The starting design is a 63-residue minibinder set against a strand and a helix of an Fe-S-cluster redox enzyme from Corynebacterium. Nothing here was measured: both structures and binding effects are computational predictions.

Target: MNVKASNLISVTATRWSGGWDLLIDDDHATSVAHLKNAESQVRDYLDTAFPGEDHANTSIKIQVDLGGLQDDIAQAKAAGKEAARQQELAAARIRRVVKDLKDRGINSEDTASLLGISRARIYQLLASS

Starting binder: MIRYRVERNADGSIDLYQEGLDFPFKVADAIQDEDGDFYAVIEREDGKRVRFLISEEIFEELR

Predicted structure:
Amino acid sequence: MNVKASNLISVTATRWSGGWDLLIDDDHATSVAHLKNAESQVRDYLDTAFPGEDHANTSIKIQVDLGGLQDDIAQAKAAGKEAARQQELAAARIRRVVKDLKDRGINSEDTASLLGISRARIYQLLASS
Amino acid sequence: MIRYRVERNADGSIDLYQEGLDFPFKVADAIQDEDGDFYAVIEREDGKRVRFLISEEIFEELR
């Protein structure tokens, strides 16, 4: 048994100096100053232009058209996420080593020398639980 | 940029026409928000109000 097919409306968002034009179809468009409001603005527009229909459950997909820069943006975002993940992993690895060295009786001065970080950084890592 | 045309009716009501549509939107107000953006406040058939982003030129026509 299928759940009911939903109406899906694809909306193309194109940038101009004052905001974003939201192109719904050949005859229907609206605008937002900020892209975060695009879905709600499209729904408000549909409720205004087509008041005899219920749009509360319409699926609205905002597709941003940046003239081919979409891949570059996706790659930059992915690179940023990977860098953040690696930084978190490195911090976790260093914290584990610091705790192990402390358990072996190695003082903070020698731990800092072994890891190539400051003693102040060691104390920060030990304070994070 | 979405093109609008303002029409003031003899009864004092104000209609906002969007290029390509054969029906107007009923204007209840024109506002500028805290970021400096201009809106036409549109009254829906159910009495609720929504905001359409407009140019400064259209805002001045609605004032």

Binder residues F23, F25, R44, V50 and F52 cover the target helix bearing D44, Y45, D47, T48 and A49. The binder's I2, Q18, L21 and L53 lie along target D27 to V32, while its M1 reaches target W16 and D21.

E19F changes a binder loop glutamate with no consistent target contact. The predicted call is favorable, and E19F joins the parent sequence, the best design so far. The phenylalanine finds no lasting partner either, so the contacts don't explain the gain.

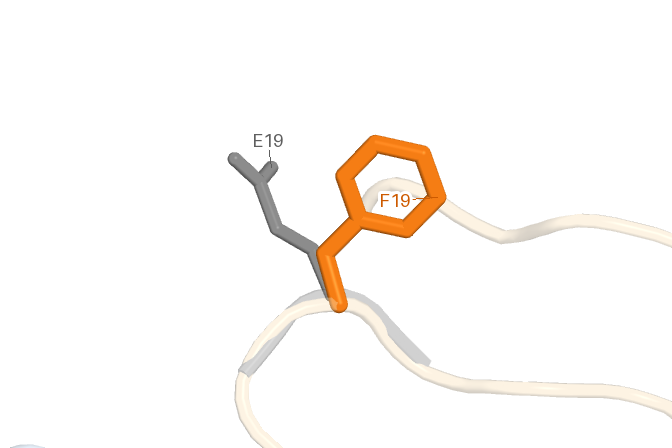
E19F, with the old side chain gray and the new one orange; target residues, blue elsewhere, are too distant to appear. In every panel, a dashed line is a polar contact in that particular model; a bond that most other predictions lack is treated as absent in the text.

Q18Y replaces a strand glutamine that hydrogen bonds to target Y45 and the A29 backbone. Incorporating it is expected to reduce affinity. The tyrosine lies against target A29 and T30 and hydrogen bonds to T30, while the binder's N-terminal contacts rearrange. That seems a poor exchange for the original bonds.

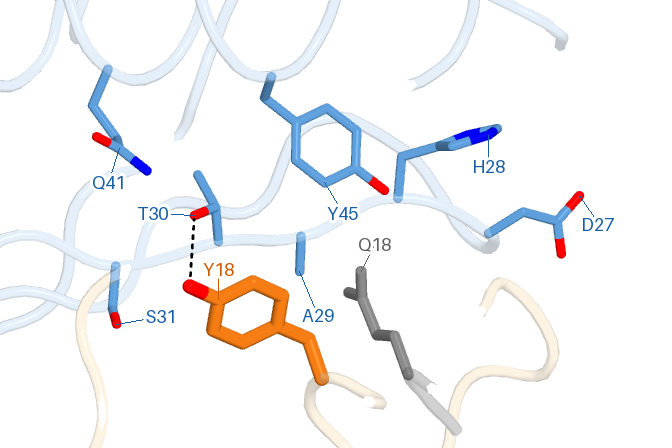
Q18Y with target D27 to S31, Q41 and Y45.

I42L alters a strand residue that only grazes target T48. Here the mutation lowers predicted binding sharply. Leucine makes no stable contact, and binder Q18, L21 and F52 lose interactions with target Y45, H28 and T48, respectively. Beta-branched isoleucine may brace the sheet that positions them.

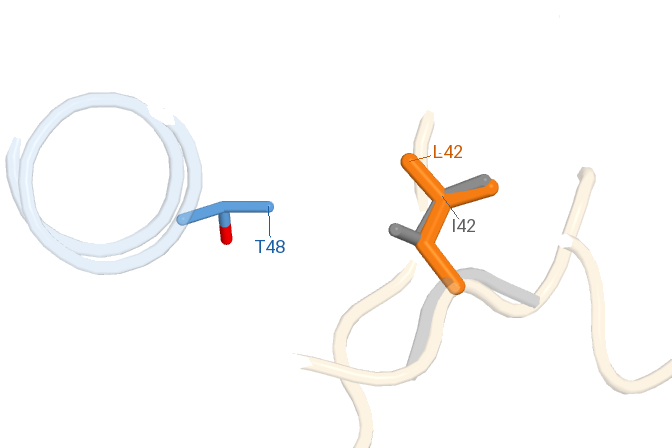
I42L beside target T48.

L21S swaps a loop leucine resting on target D27 and H28. This mutant is modelled as a weaker binder than the parent sequence. Serine just brushes target D27 and is probably too short to cover the patch.

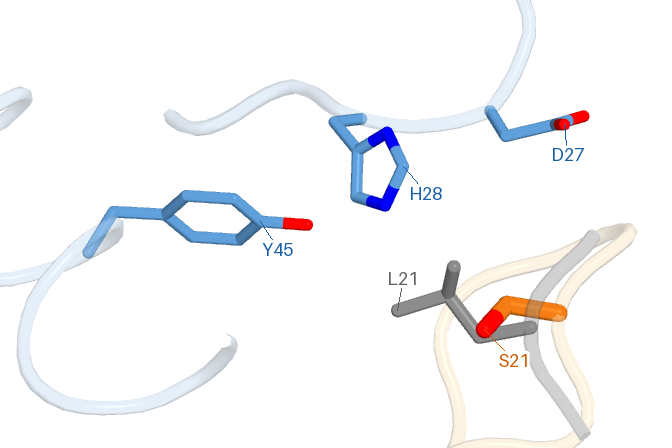
L21S with target D27, H28 and Y45.

Q18F returns to the glutamine bonded to target A29 and Y45. For predicted binding, it is strongly detrimental. No reliable pose emerges, so there are no contacts to interpret, though a bulky ring may simply fit badly here.

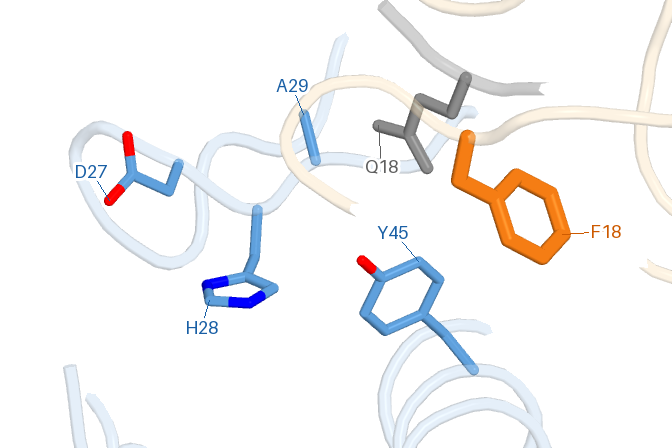
Q18F with target D27, H28, A29 and Y45.

F25H changes the loop phenylalanine lying across target Y45, T48 and A49. With it, the computed hold on the target loosens greatly. The binder cannot be placed with confidence, perhaps because histidine is too polar for this largely nonpolar patch.

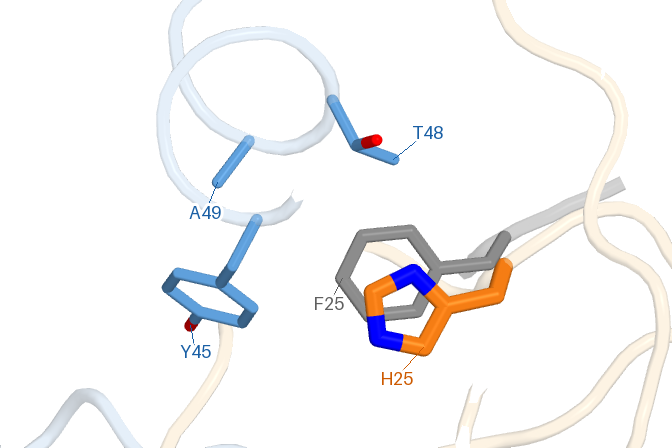
F25H with target Y45, T48 and A49.

I2P replaces a loop isoleucine touching target A29 and T30. The computed verdict is favorable, and I2P is carried forward with E19F. Proline has no regular partner, but binder R3 takes over from M1, packing against target W16 and forming a salt bridge with D21. Binder F19 now meets target A29, whose backbone bond to binder Q18 disappears. Proline's restricted backbone may favor this arrangement.

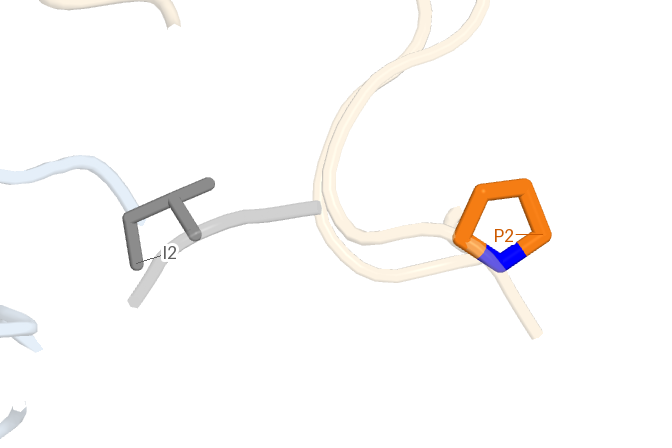
I2P, with the old binder overlaid on the new pose and no target residue near enough to draw.

Q18Y is tried on this new parent, where the glutamine only skims target A29 and Y45. Incorporating it is predicted to cut affinity substantially. Tyrosine contacts target T30 while binder F19 loses it, suggesting that the rings compete for space.

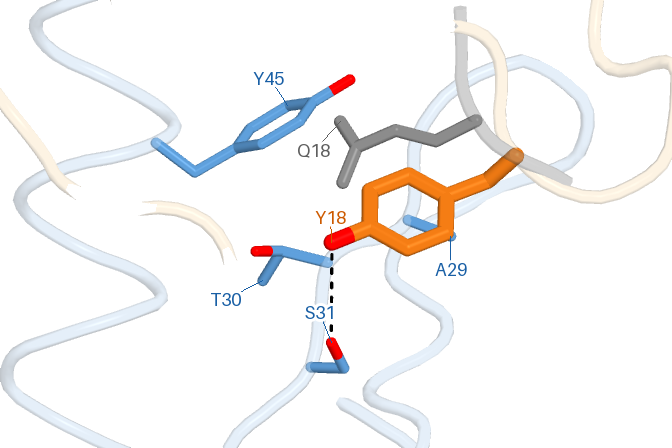
Q18Y with target A29, T30, S31 and Y45.

L53F enlarges a strand leucine seated on target V32 and A33. Here modelled binding drops. The ring keeps both partners and adds target S31, but binder R44 loses its salt bridge to target D47, and binder R51 its backbone bond to target Q41. The extra bulk may nudge the binder away from the helix.

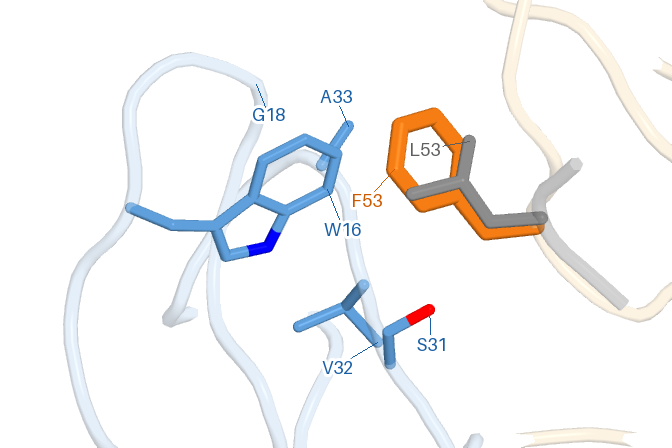
L53F with target W16, G18, S31, V32 and A33.

R44T shortens the strand arginine that pairs with target D47 and leans on T48. The mutant is predicted to bind far more weakly than the parent sequence. Its placement is uncertain, plausibly because threonine has neither the reach nor the charge for that salt bridge.

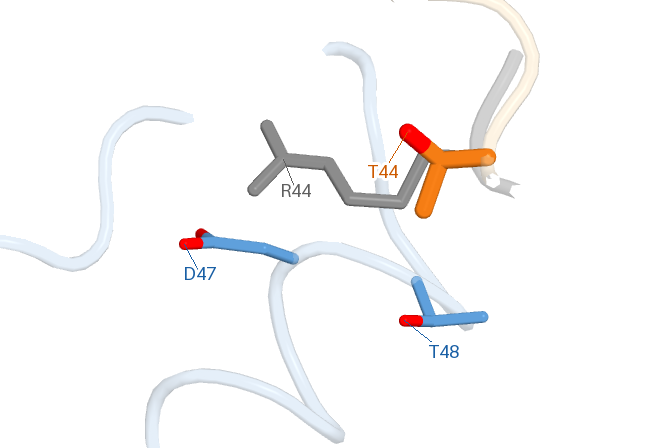
R44T with target D47 and T48.

F25W puts a larger ring where phenylalanine covers target Y45, T48 and A49. For computed binding, this is detrimental. Tryptophan keeps those partners, but binder R3 leaves target W16 and D21, and binder F19 leaves target A29. Accommodating the ring may disturb the rest of the interface.

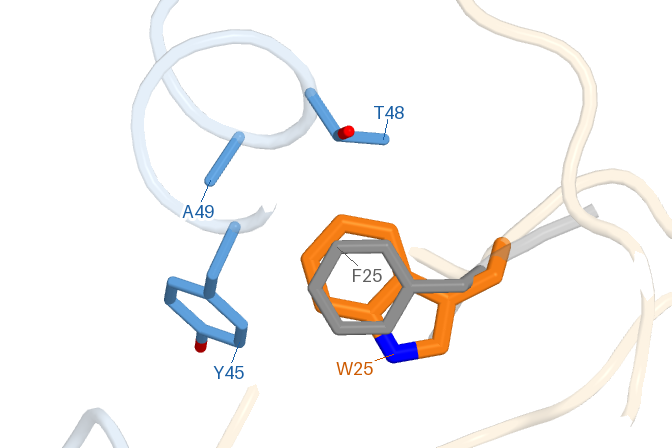
F25W with target Y45, T48 and A49.

V50T changes a strand valine sitting against target D44. The predicted grip tightens, and V50T joins I2P/E19F in the parent sequence. Threonine preserves the packing and adds a hydrogen bond to target T48, while binder R44 gains a salt bridge to target D44. A hydroxyl on a valine-sized side chain probably suits this polar spot.

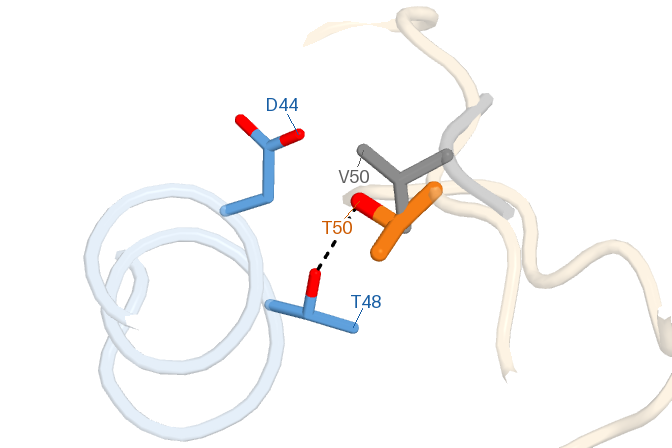
V50T with target D44 and T48.

Q18Y comes up again, now replacing a glutamine with no persistent target contact. Adding it is expected to reduce affinity greatly. Tyrosine hydrogen bonds to target D21 and touches A29, but binder F19 loses target A29 and T30. As before, a ring here seems to disrupt more than it adds.

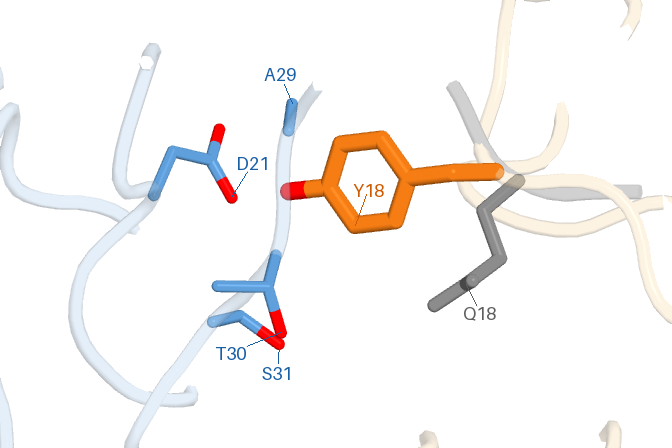
Q18Y with target D21, A29, T30 and S31.

R3A trims the loop arginine that rests on target W16 and pairs with D21. Here predicted binding falls steeply. Alanine holds no contact, the binder shifts, and its F19 comes off target A29 and T30. Binder M1 returns to the vacated site, apparently a poor substitute for arginine as an anchor.

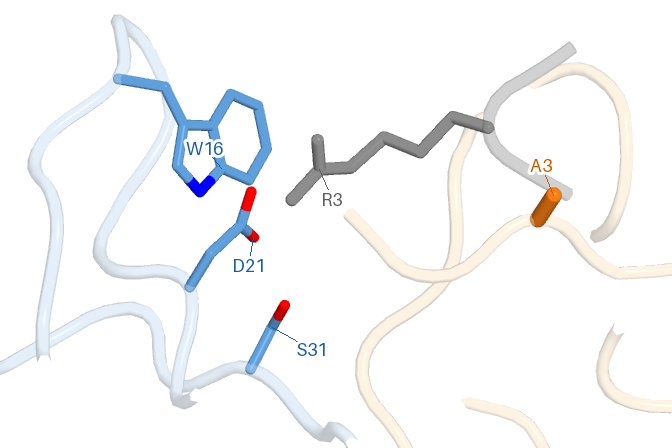
R3A with target W16, D21 and S31.

E45H replaces a loop glutamate touching target P51. This mutant is computed to be a much weaker binder than the parent sequence. No trustworthy pose results, and the modest original contact doesn't explain so large an effect.

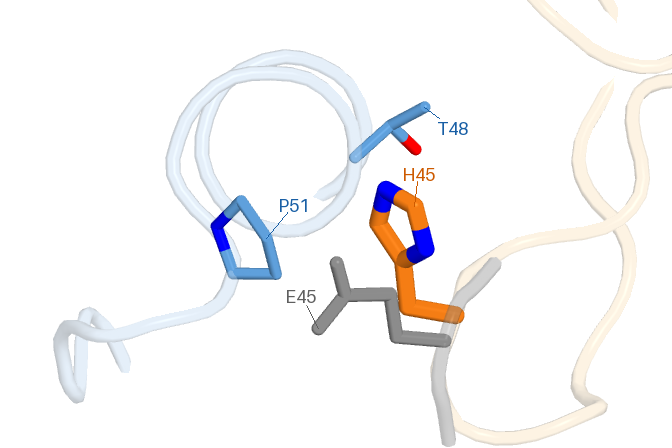
E45H with target T48 and P51.

R44H changes the arginine that now bridges to target D44 and D47 and lies against T48. For modelled binding, it is severely detrimental. The pose is unresolved; like threonine, the shorter and mostly neutral histidine probably cannot sustain the charge pairing.

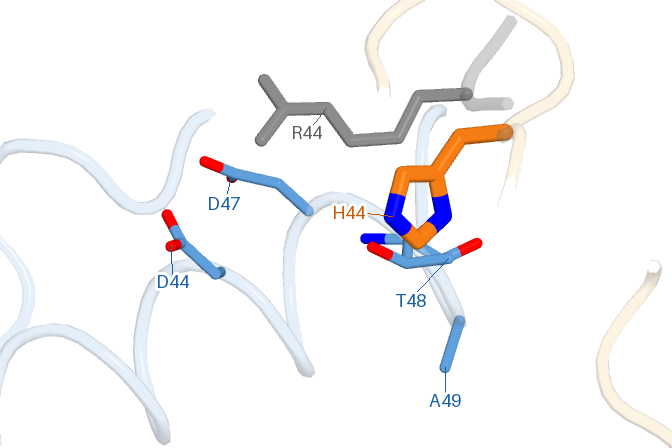
R44H overlaid on the parent's pose, with target D44, D47, T48 and A49.

R51E reverses the charge of a strand residue with a backbone hydrogen bond to target Q41. The predicted effect on binding is about neutral, and the parent sequence keeps arginine. Glutamate makes the same bond, likely because it doesn't depend on the side chain.

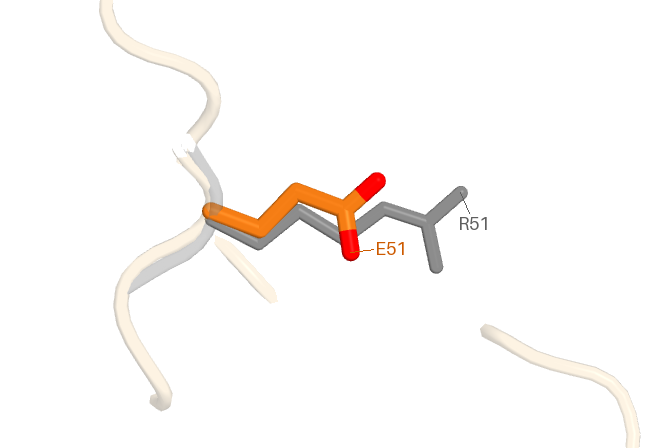
R51E, with no target residue near enough to show.

The best design overall is I2P/E19F/V50T, which has a confidently modelled interface and is predicted to bind far better than the start.

Final binder: MPRYRVERNADGSIDLYQFGLDFPFKVADAIQDEDGDFYAVIEREDGKRTRFLISEEIFEELR

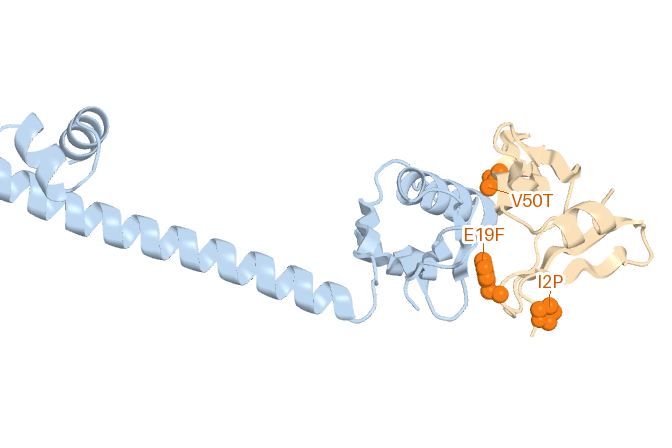
The final complex, with the target pale blue, the binder pale orange and the I2P/E19F/V50T side chains as orange spheres.

Against the target helix, the predictions favor a long, positive arginine at binder position 44 for target D44 and D47, a small hydrogen-bonding threonine at 50 for target T48, and phenylalanine at 25 over target Y45, T48 and A49. They also favor keeping binder I42 and E45. Binder F23 and F52 add packing, though neither was varied.

Along the target's strands and loops, they favor arginine at binder position 3 for target W16 and D21, proline at 2, phenylalanine at 19 over target A29 and T30, and leucines at 21 and 53. Binder position 51 tolerates charge reversal. The binder changes they argue against are aromatic rings at 18, extra bulk at 25 or 53, polar replacements at 21 or 25, and shorter, uncharged residues at 3 or 44.